# A minibinder against ribosomal protein bS16

The target is bS16, a protein of the small ribosomal subunit, from Hamiltonella defensa subsp. Acyrthosiphon pisum.

Target sequence: MVKIRLARHGSKKRPFYQIVVSDSRNARDGRFLENVGFFNPVASGKAEKLRLNIDRIEHWKNVGAELSERVQALVKAEKKNLQTAS

Starting binder, 64 residues: QSSDEDDDEEFMEDLIDAWEKNGDPTILAILRYFFLEEVKKKRGALPPAAKKILKIFAKAIKKQ

The two are predicted to dock like this:
């Protein structure tokens, strides 16, 4: 019903993903309930490549939202990167 | 539906391309976790991008 998914923006050579909470019943026209982060795979070394609002994502998950597999991969990678980057 | 599978393929291709351009370990970690989930879900049929991903992992091991 409620799902956390990626919404792809940008061009074919410059993708930009927003991480959005949406209701699958009303998920037409790209409307969403909340933006909880972004993923920019082509970000330069200074620009932030991945940002996740983990607290909001966990909140939605706890109230029954389903995470897409693409979002799950981002969350797992962010948690590992935070551990190793420090 | 086929649009969901196209979206997964596009996501993997975006990550592959980004990894080849910048070599960012964050990209590799995302590919690893996403690929593992795809393998768990569909044991018998790997997507076309899976071959490219396996080559990326092999190259990363060699650089170590």
């Amino acid at each position: 019903m409620v799902k956390i998914r990626l919404a792809r923006h940008g061009s074919k050579k410059r993708p930009f993903y927003q991480i959005v909470v949406s209701d699958s019943r009303n998920a037409r026209d790209g409307r969403f309930l909340e933006n909880v982060g972004f993923f920019n795979p082509v970000a330069s070394g200074k620009a932030e490549k991945l940002r996740l609002n983990i607290d909001r994502i966990e909140h939605w998950k706890n109230v029954g939202a389903e995470l897409s597999e693409r979002v799950q991969a981002l969350v797992k990678a962010e948690k590992k990167n935070l551990q190793t980057a420090s | 539906q086929s649009s969901d599978e196209d979206d997964d393929e596009e996501f993997m291709e975006d990550l592959i391309d980004a990894w080849e351009k910048n070599g960012d370990p964050t990209i590799l970690a995302i590919l690893r976790y996403f690929f593992l989930e795809e393998v768990k879900k569909k044991r018998g049929a790997l997507p076309p991008a899976a071959k490219k991903i396996l080559k990326i992992f092999a190259k990363a091991i060699k650089k170590q």

The target's site spans strands carrying Leu6, Arg8, Tyr17 and Phe39, a loop including Pro41 and Lys49, and a helical stretch from Glu69 to Lys80. The binder lays its first two helices across it. All effects on binding are estimated from computed structures, and neither the structures nor the effects have been tested experimentally. Each variant is built on the incumbent, the best design so far, and mutations always refer to the binder.

## Across the strands and the target helix

Owing to glutamate 10 to threonine, phenylalanine 11 to glutamate and aspartate 24 to tyrosine, the complex is predicted to weaken greatly. In the incumbent, Glu10 and Asp24 pair with target Arg8 and Lys49, while Phe11 nestles among target Leu6, Tyr17, Phe39 and Arg70. The variant cannot be placed reliably. A carboxylate in that largely hydrophobic pocket is a plausible culprit, though the acids behind the salt bridges are gone too.

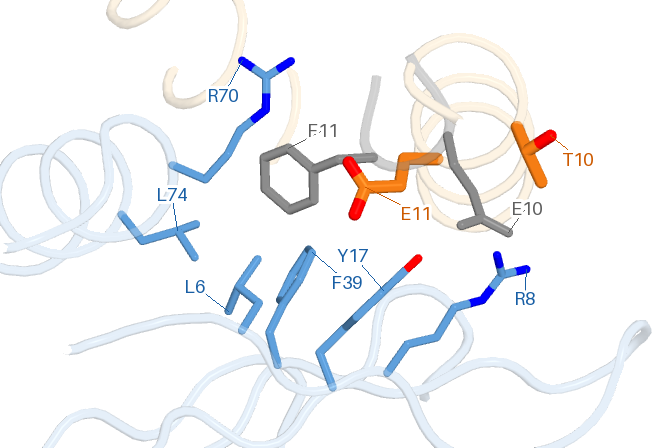
Phenylalanine 11 to glutamate and glutamate 10 to threonine near target Arg8, Tyr17 and Phe39, with old side chains gray, new ones orange and target residues blue. Each close-up shows one of several predicted models, with close polar atoms joined by dashes; the description keeps to bonds found in a majority of the models.

What leucine 15 to phenylalanine, alanine 29 to threonine and glutamate 38 to glycine do is reduce predicted binding. The new ring still meets target Phe39, and the threonine reaches target Ala77 and Lys80, but binder Phe11 loses Phe39. The ring may crowd its neighbor, and glycine may loosen the second helix.

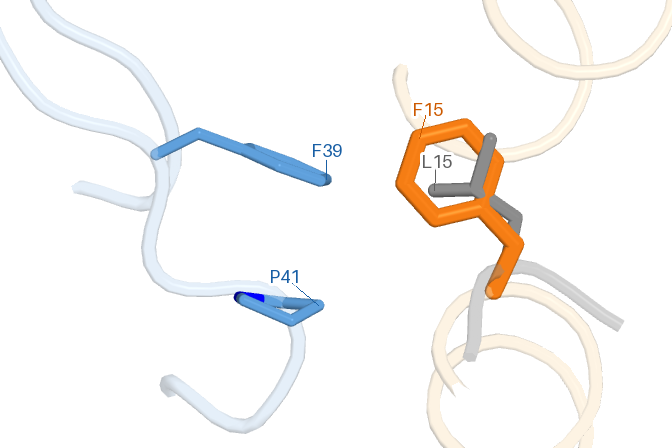
Leucine 15 to phenylalanine beside target Phe39 and Pro41.

The binder with asparagine 22 to glutamate, tyrosine 33 to glutamate and glutamate 37 to leucine should bind more avidly than the incumbent. Where the asparagine only grazed the target, Glu22 pairs with target Lys49 and hydrogen-bonds to the target's Gly45 backbone. Binder Glu33 keeps the tyrosine's packing and adds a salt bridge to target Lys80. Binder Leu37 trades a salt bridge with target Lys76 for packing along Gln72, Ala73 and Lys76 on the same helix. Charge matching and nonpolar contact may both contribute, and all three mutations carry forward.

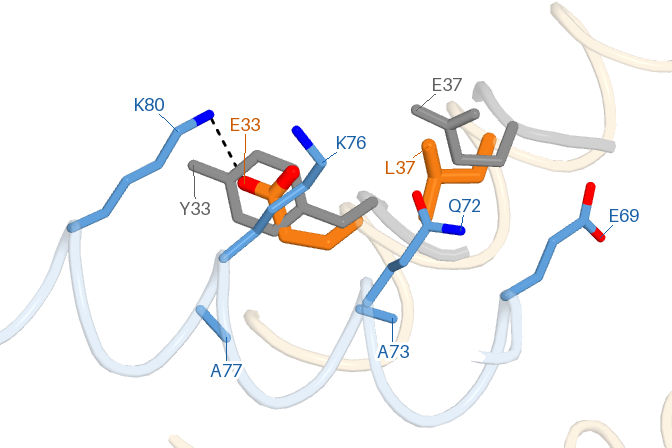
Tyrosine 33 to glutamate and glutamate 37 to leucine against target Ala73, Lys76 and Lys80.

## The first helix and target Arg70

For the variant with phenylalanine 11 to tyrosine and alanine 18 to valine, the modelled interface binds worse. Both positions keep their partners, the valine resting on target Pro41, but binder Glu10 and Glu22 lose packing against target Arg8 and Ser44. Burying a hydroxyl may be costly, or the branched valine may sit poorly in a helix.

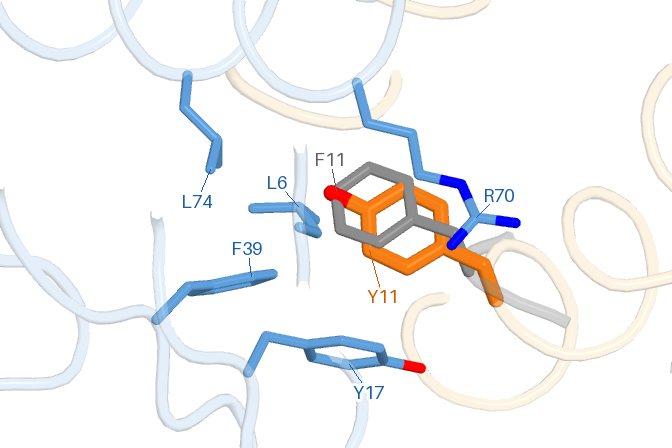
Phenylalanine 11 to tyrosine among target Leu6, Tyr17, Phe39 and Arg70.

Serine 2 to proline, aspartate 7 to glutamate and glutamate 10 to glutamine are predicted to preserve the incumbent's affinity. Position 2 stays off the target, and the longer acid still pairs with target Arg70. The glutamine lies against target Arg8 without the former salt bridge, suggesting that this bridge is dispensable. The incumbent stays.

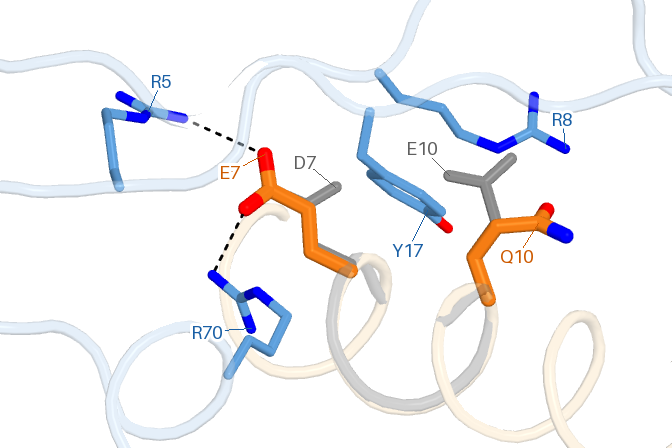
Glutamate 10 to glutamine and aspartate 7 to glutamate near target Arg8 and Arg70.

Next come aspartate 4 to glutamate, aspartate 7 to glutamate and arginine 43 to lysine; predicted binding persists essentially unchanged, and none is kept. Binder Glu4 gains salt bridges to target Lys3 and Arg70, position 7 keeps its own, and position 43 stays clear. Exposed ion pairs often barely repay the cost of shedding water, which may apply here.

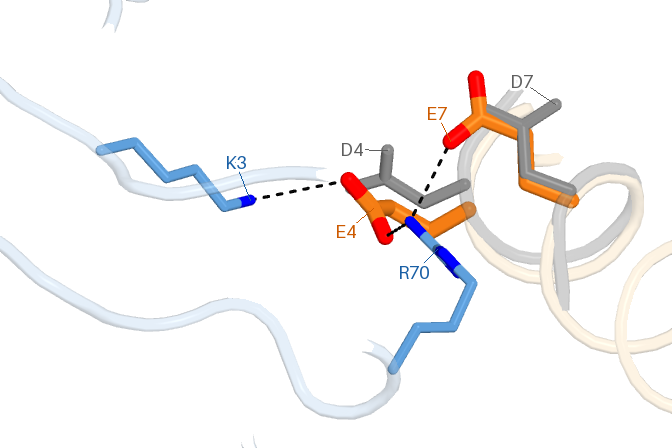
Aspartates 4 and 7 to glutamate near target Lys3 and Arg70.

With aspartate 7 to glutamate and alanine 58 to leucine, the complex is expected to hold much as before, so the incumbent stands. Either acid leans on target Arg70 and pairs with it, while position 58, on the third helix, lies outside the interface.

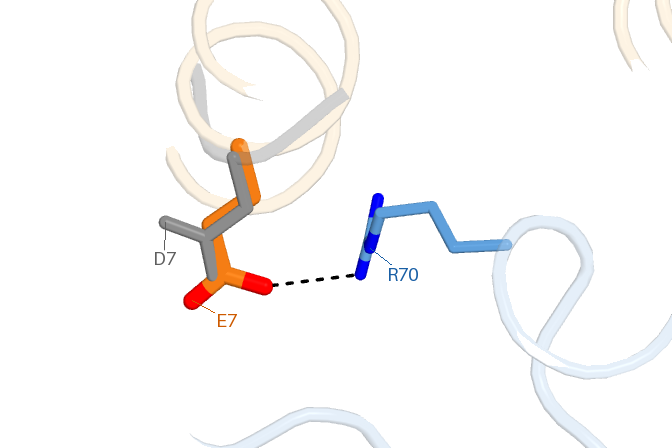
Aspartate 7 to glutamate beside target Arg70.

## Around target Phe39

What aspartate 4 to asparagine, isoleucine 30 to tryptophan and glutamate 33 to aspartate do is lower computed affinity. Position 4 remains out of contact. The tryptophan leaves target Ala77 and reaches target Lys49 and Leu50, while binder Ile27 comes off target Phe39 and Pro41. The shorter Asp33 loses the bridge to target Lys80 and most of its packing. Excess bulk at 30 and insufficient reach at 33 are both plausible causes.

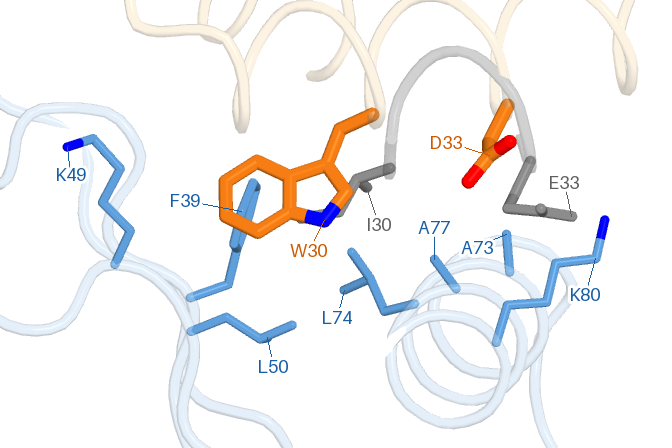
Isoleucine 30 to tryptophan and glutamate 33 to aspartate near target Phe39, Leu50 and Lys80.

The binder with aspartate 7 to glutamate, isoleucine 27 to valine and glutamate 38 to methionine should grip the target more tightly than the incumbent. The methionine replaces an acid close to target Glu69 with a neutral chain that packs against it. Binder Glu7 now also reaches target Arg28, binder Asp4 engages target Arg70, and the smaller valine retains only target Lys49. Since Glu7 has appeared in neutral variants, relief of repulsion is an attractive explanation, though Gly38 also removed that charge in a variant that fared worse. All three mutations are kept.

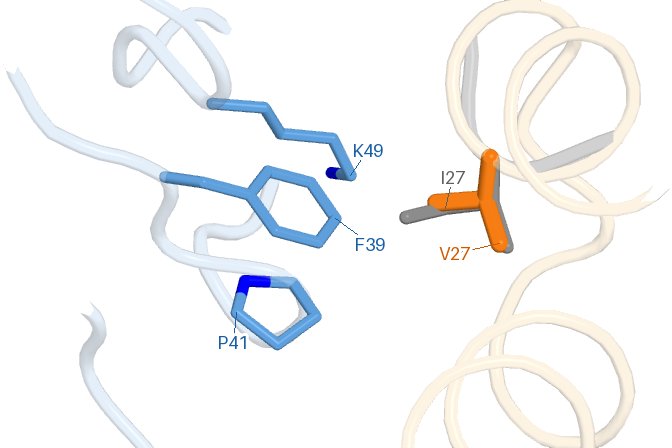
Isoleucine 27 to valine near target Phe39, Pro41 and Lys49.

For the variant with phenylalanine 11 to isoleucine and leucine 15 to asparagine, predicted binding is far worse. Of the ring's former partners, the isoleucine touches only target Tyr17, and the asparagine sets a polar amide against target Phe39. Both probably erode the hydrophobic center of the interface.

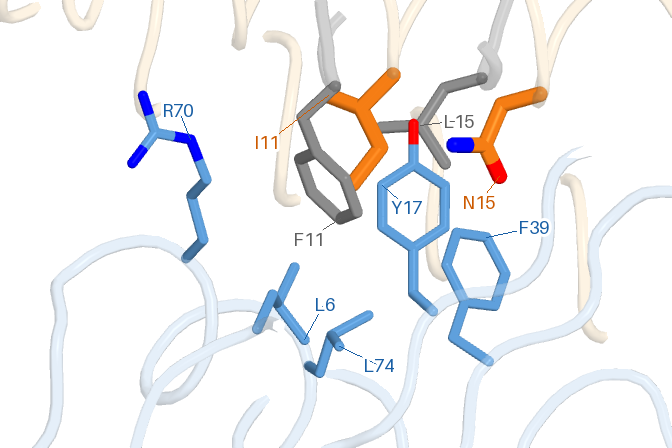
Phenylalanine 11 to isoleucine and leucine 15 to asparagine near target Leu6, Tyr17 and Phe39.

## The binder's amino-terminal end

Serine 3 to tryptophan, glutamate 7 to tyrosine and aspartate 24 to tryptophan are predicted to reduce affinity sharply. The serine had no lasting contact, but the glutamate paired with target Arg28 and Arg70, and the aspartate with target Lys49. No trustworthy arrangement of the complex emerges, so blaming lost charge or added bulk remains conjecture.

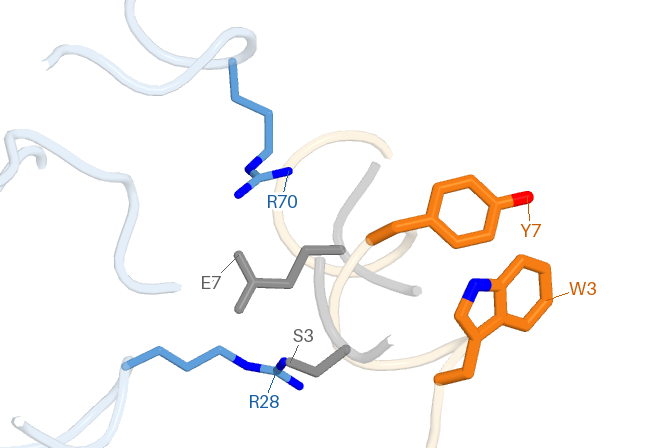
Glutamate 7 to tyrosine and serine 3 to tryptophan, overlaid on the earlier design's pose near target Arg28 and Arg70.

Take glutamine 1 to serine with glutamate 10 to glutamine: relative to the incumbent, modelled binding improves, and both carry forward. Position 1 stays off the target. Binder Gln10 keeps its packing against target Arg8 but forfeits the salt bridge, and binder Asp24 loses its bridge to target Lys49. These contacts do not explain the gain, and Gln10 appeared earlier in a neutral variant.

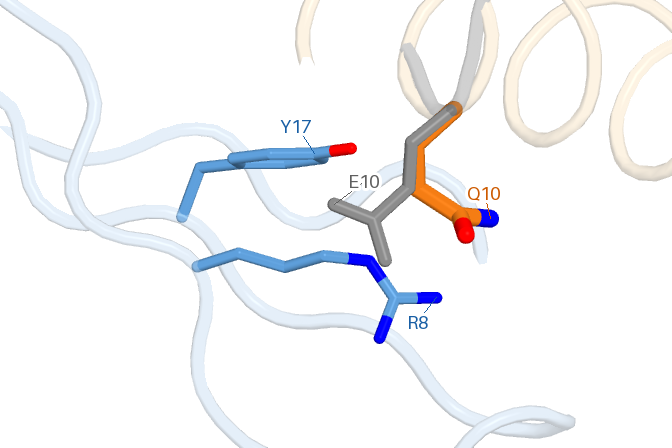
Glutamate 10 to glutamine beside target Arg8 and Tyr17.

## The rim of the site

Owing to alanine 29 to leucine and isoleucine 56 to leucine, the complex is expected to weaken. The alanine only brushed target Ala77, whereas the leucine presses against it and target Lys80. Position 56 has no target partner. Extra contact brings no net benefit here, and the source of the loss is unclear.

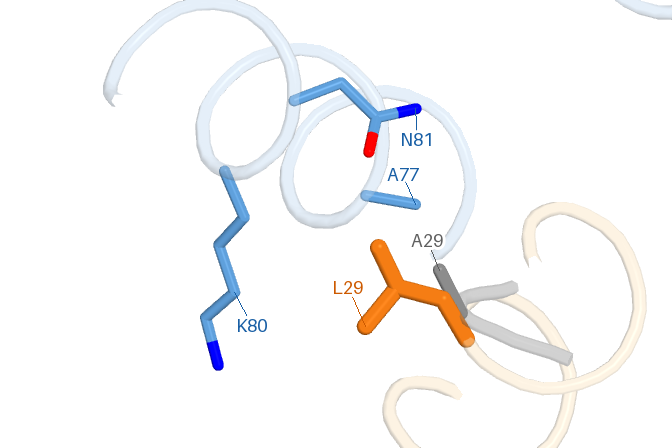
Alanine 29 to leucine near target Ala77, Lys80 and Asn81.

What threonine 26 to leucine, alanine 29 to leucine and isoleucine 56 to leucine do together is reduce predicted binding. Binder Leu26 picks up target Leu50, and binder Leu29 now extends to target Asn81 as well. The added packing does not rescue the previous pair, whose cost could lie at the rim or within the binder's own fold.

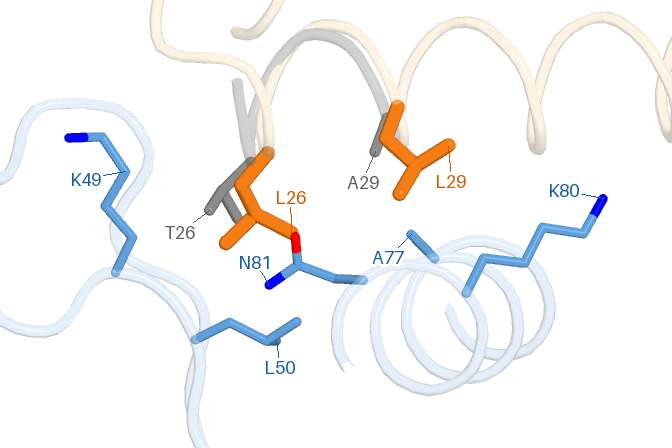
Alanine 29 and threonine 26 to leucine near target Leu50, Ala77, Lys80 and Asn81.

The binder with aspartate 4 to glutamate, arginine 43 to lysine and alanine 45 to arginine should bind about as avidly as the incumbent, which stays. The glutamate keeps the salt bridge to target Arg70, adds target Lys3 and escapes target Glu69, but gives up a backbone hydrogen bond with Arg70. These changes may cancel. Neither loop position engages the target.

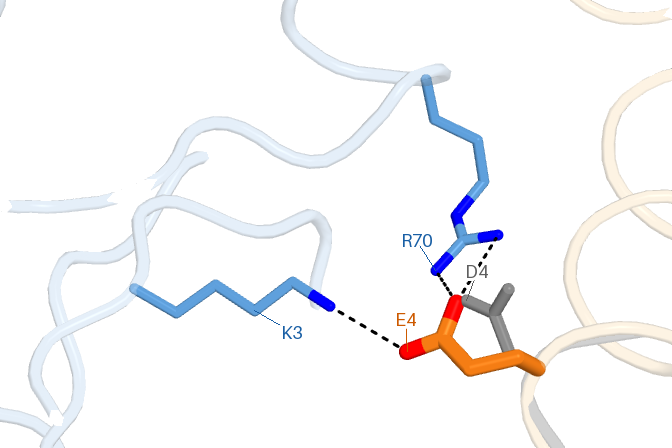
Aspartate 4 to glutamate near target Lys3 and Arg70.

For the variant with aspartate 24 to alanine and threonine 26 to leucine, the modelled interface binds much the same, and neither is adopted. The alanine still touches target Lys49, and the leucine again finds target Leu50. With its salt bridge already absent in the incumbent, the aspartate apparently has little to lose.

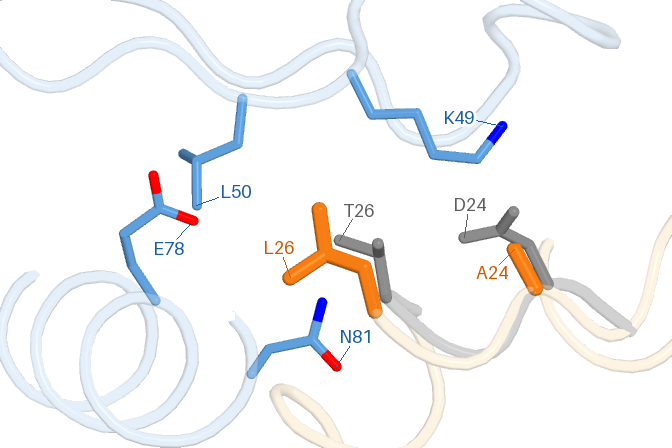
Threonine 26 to leucine and aspartate 24 to alanine near target Lys49 and Leu50.

## The face of the target's strands

Leucine 15 to glutamate and arginine 32 to methionine, compared with the incumbent, are predicted to reduce affinity. The methionine removes a positive charge near target Lys80, but the glutamate puts a carboxylate against target Phe39, and binder Lys41 loses its hold on target Glu69. Those costs probably outweigh any relief of repulsion.

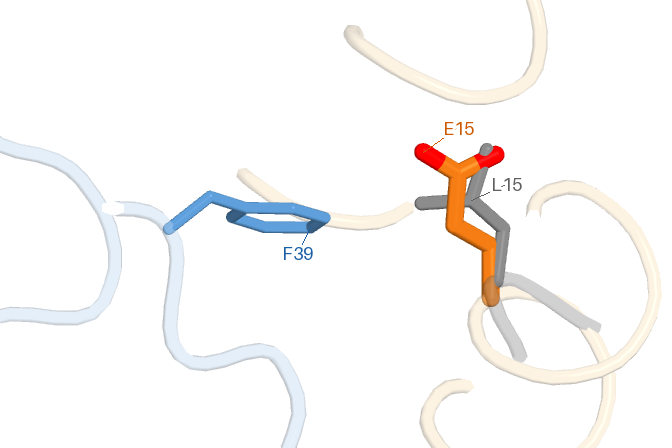
Leucine 15 to glutamate beside target Phe39.

Consider glutamine 10 to glutamate, phenylalanine 11 to leucine and valine 27 to alanine: predicted binding deteriorates severely. The glutamate touches target Arg8 without regaining its salt bridge, the alanine falls away from target Lys49, and binder Leu37 and Met38 lose target Glu69. Leu11 keeps all the ring's partners, but may fill the pocket less completely.

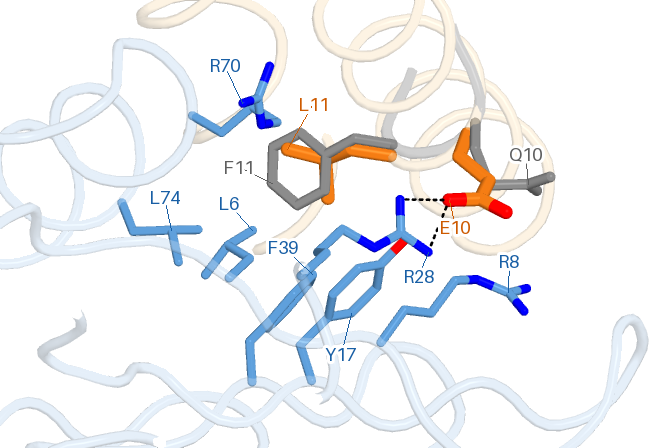
Phenylalanine 11 to leucine and glutamine 10 to glutamate near target Leu6, Arg8, Tyr17 and Phe39.

Owing to glutamate 7 to aspartate, phenylalanine 11 to tyrosine and aspartate 14 to tyrosine, the modelled complex weakens. Binder Tyr11 keeps the pocket contacts. Binder Tyr14 hydrogen-bonds to target Arg8 and the Lys12 backbone, but sacrifices the aspartate's salt bridge to Arg8 and hydrogen bond to target Tyr17. Binder positions 4 and 7 also lose their bridges to target Arg70, so diminished charge pairing may compound a buried hydroxyl.

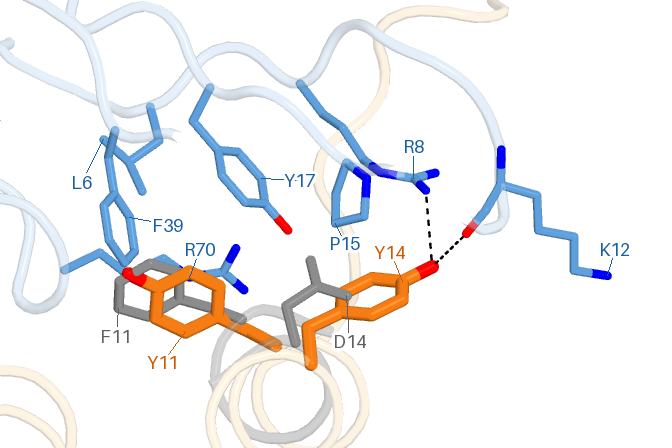
Phenylalanine 11 and aspartate 14 to tyrosine near target Arg8, Lys12, Tyr17 and Phe39.

## The whole interface

The overall best design carries Ser1, Glu7, Gln10, Glu22, Val27, Glu33, Leu37 and Met38, and is predicted to bind far better than the start.

Final sequence: SSSDEDEDEQFMEDLIDAWEKEGDPTVLAILREFFLLMVKKKRGALPPAAKKILKIFAKAIKKQ

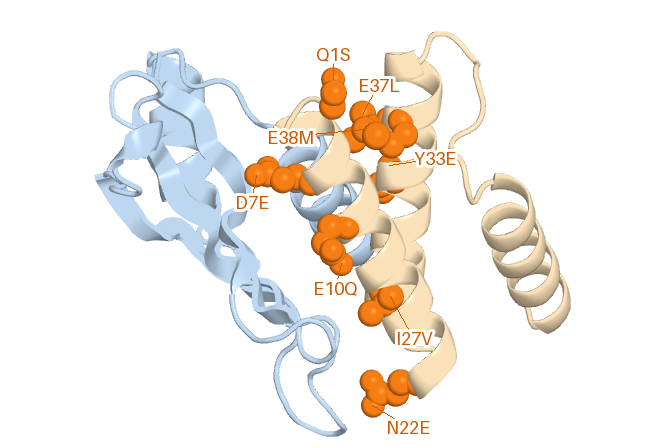
The final complex, with the target pale blue, the binder pale orange and side chains that differ from the start as orange spheres.

The predictions favor a hydrophobic center on the binder: phenylalanine at 11 in the pocket of target Leu6, Tyr17, Phe39 and Arg70, with leucine at 15 and isoleucine at 30 against Phe39. Around it they favor acids facing the target's basic residues, at 4, 7 and 8 for Arg70, 14 for Arg8, 22 for Lys49 and 33 for Lys80, where glutamate has the reach. Binder Phe34, Leu37 and Met38 supply nonpolar packing along the target helix, and neutral glutamine suffices at 10.

Because mutations come in groups, individual roles remain inferences. With that reservation, the predictions argue against replacing binder Phe11, even with tyrosine or leucine, putting polar groups at 15, enlarging 29 or 30, or exchanging the acids at 7, 14 and 24 for bulky aromatics.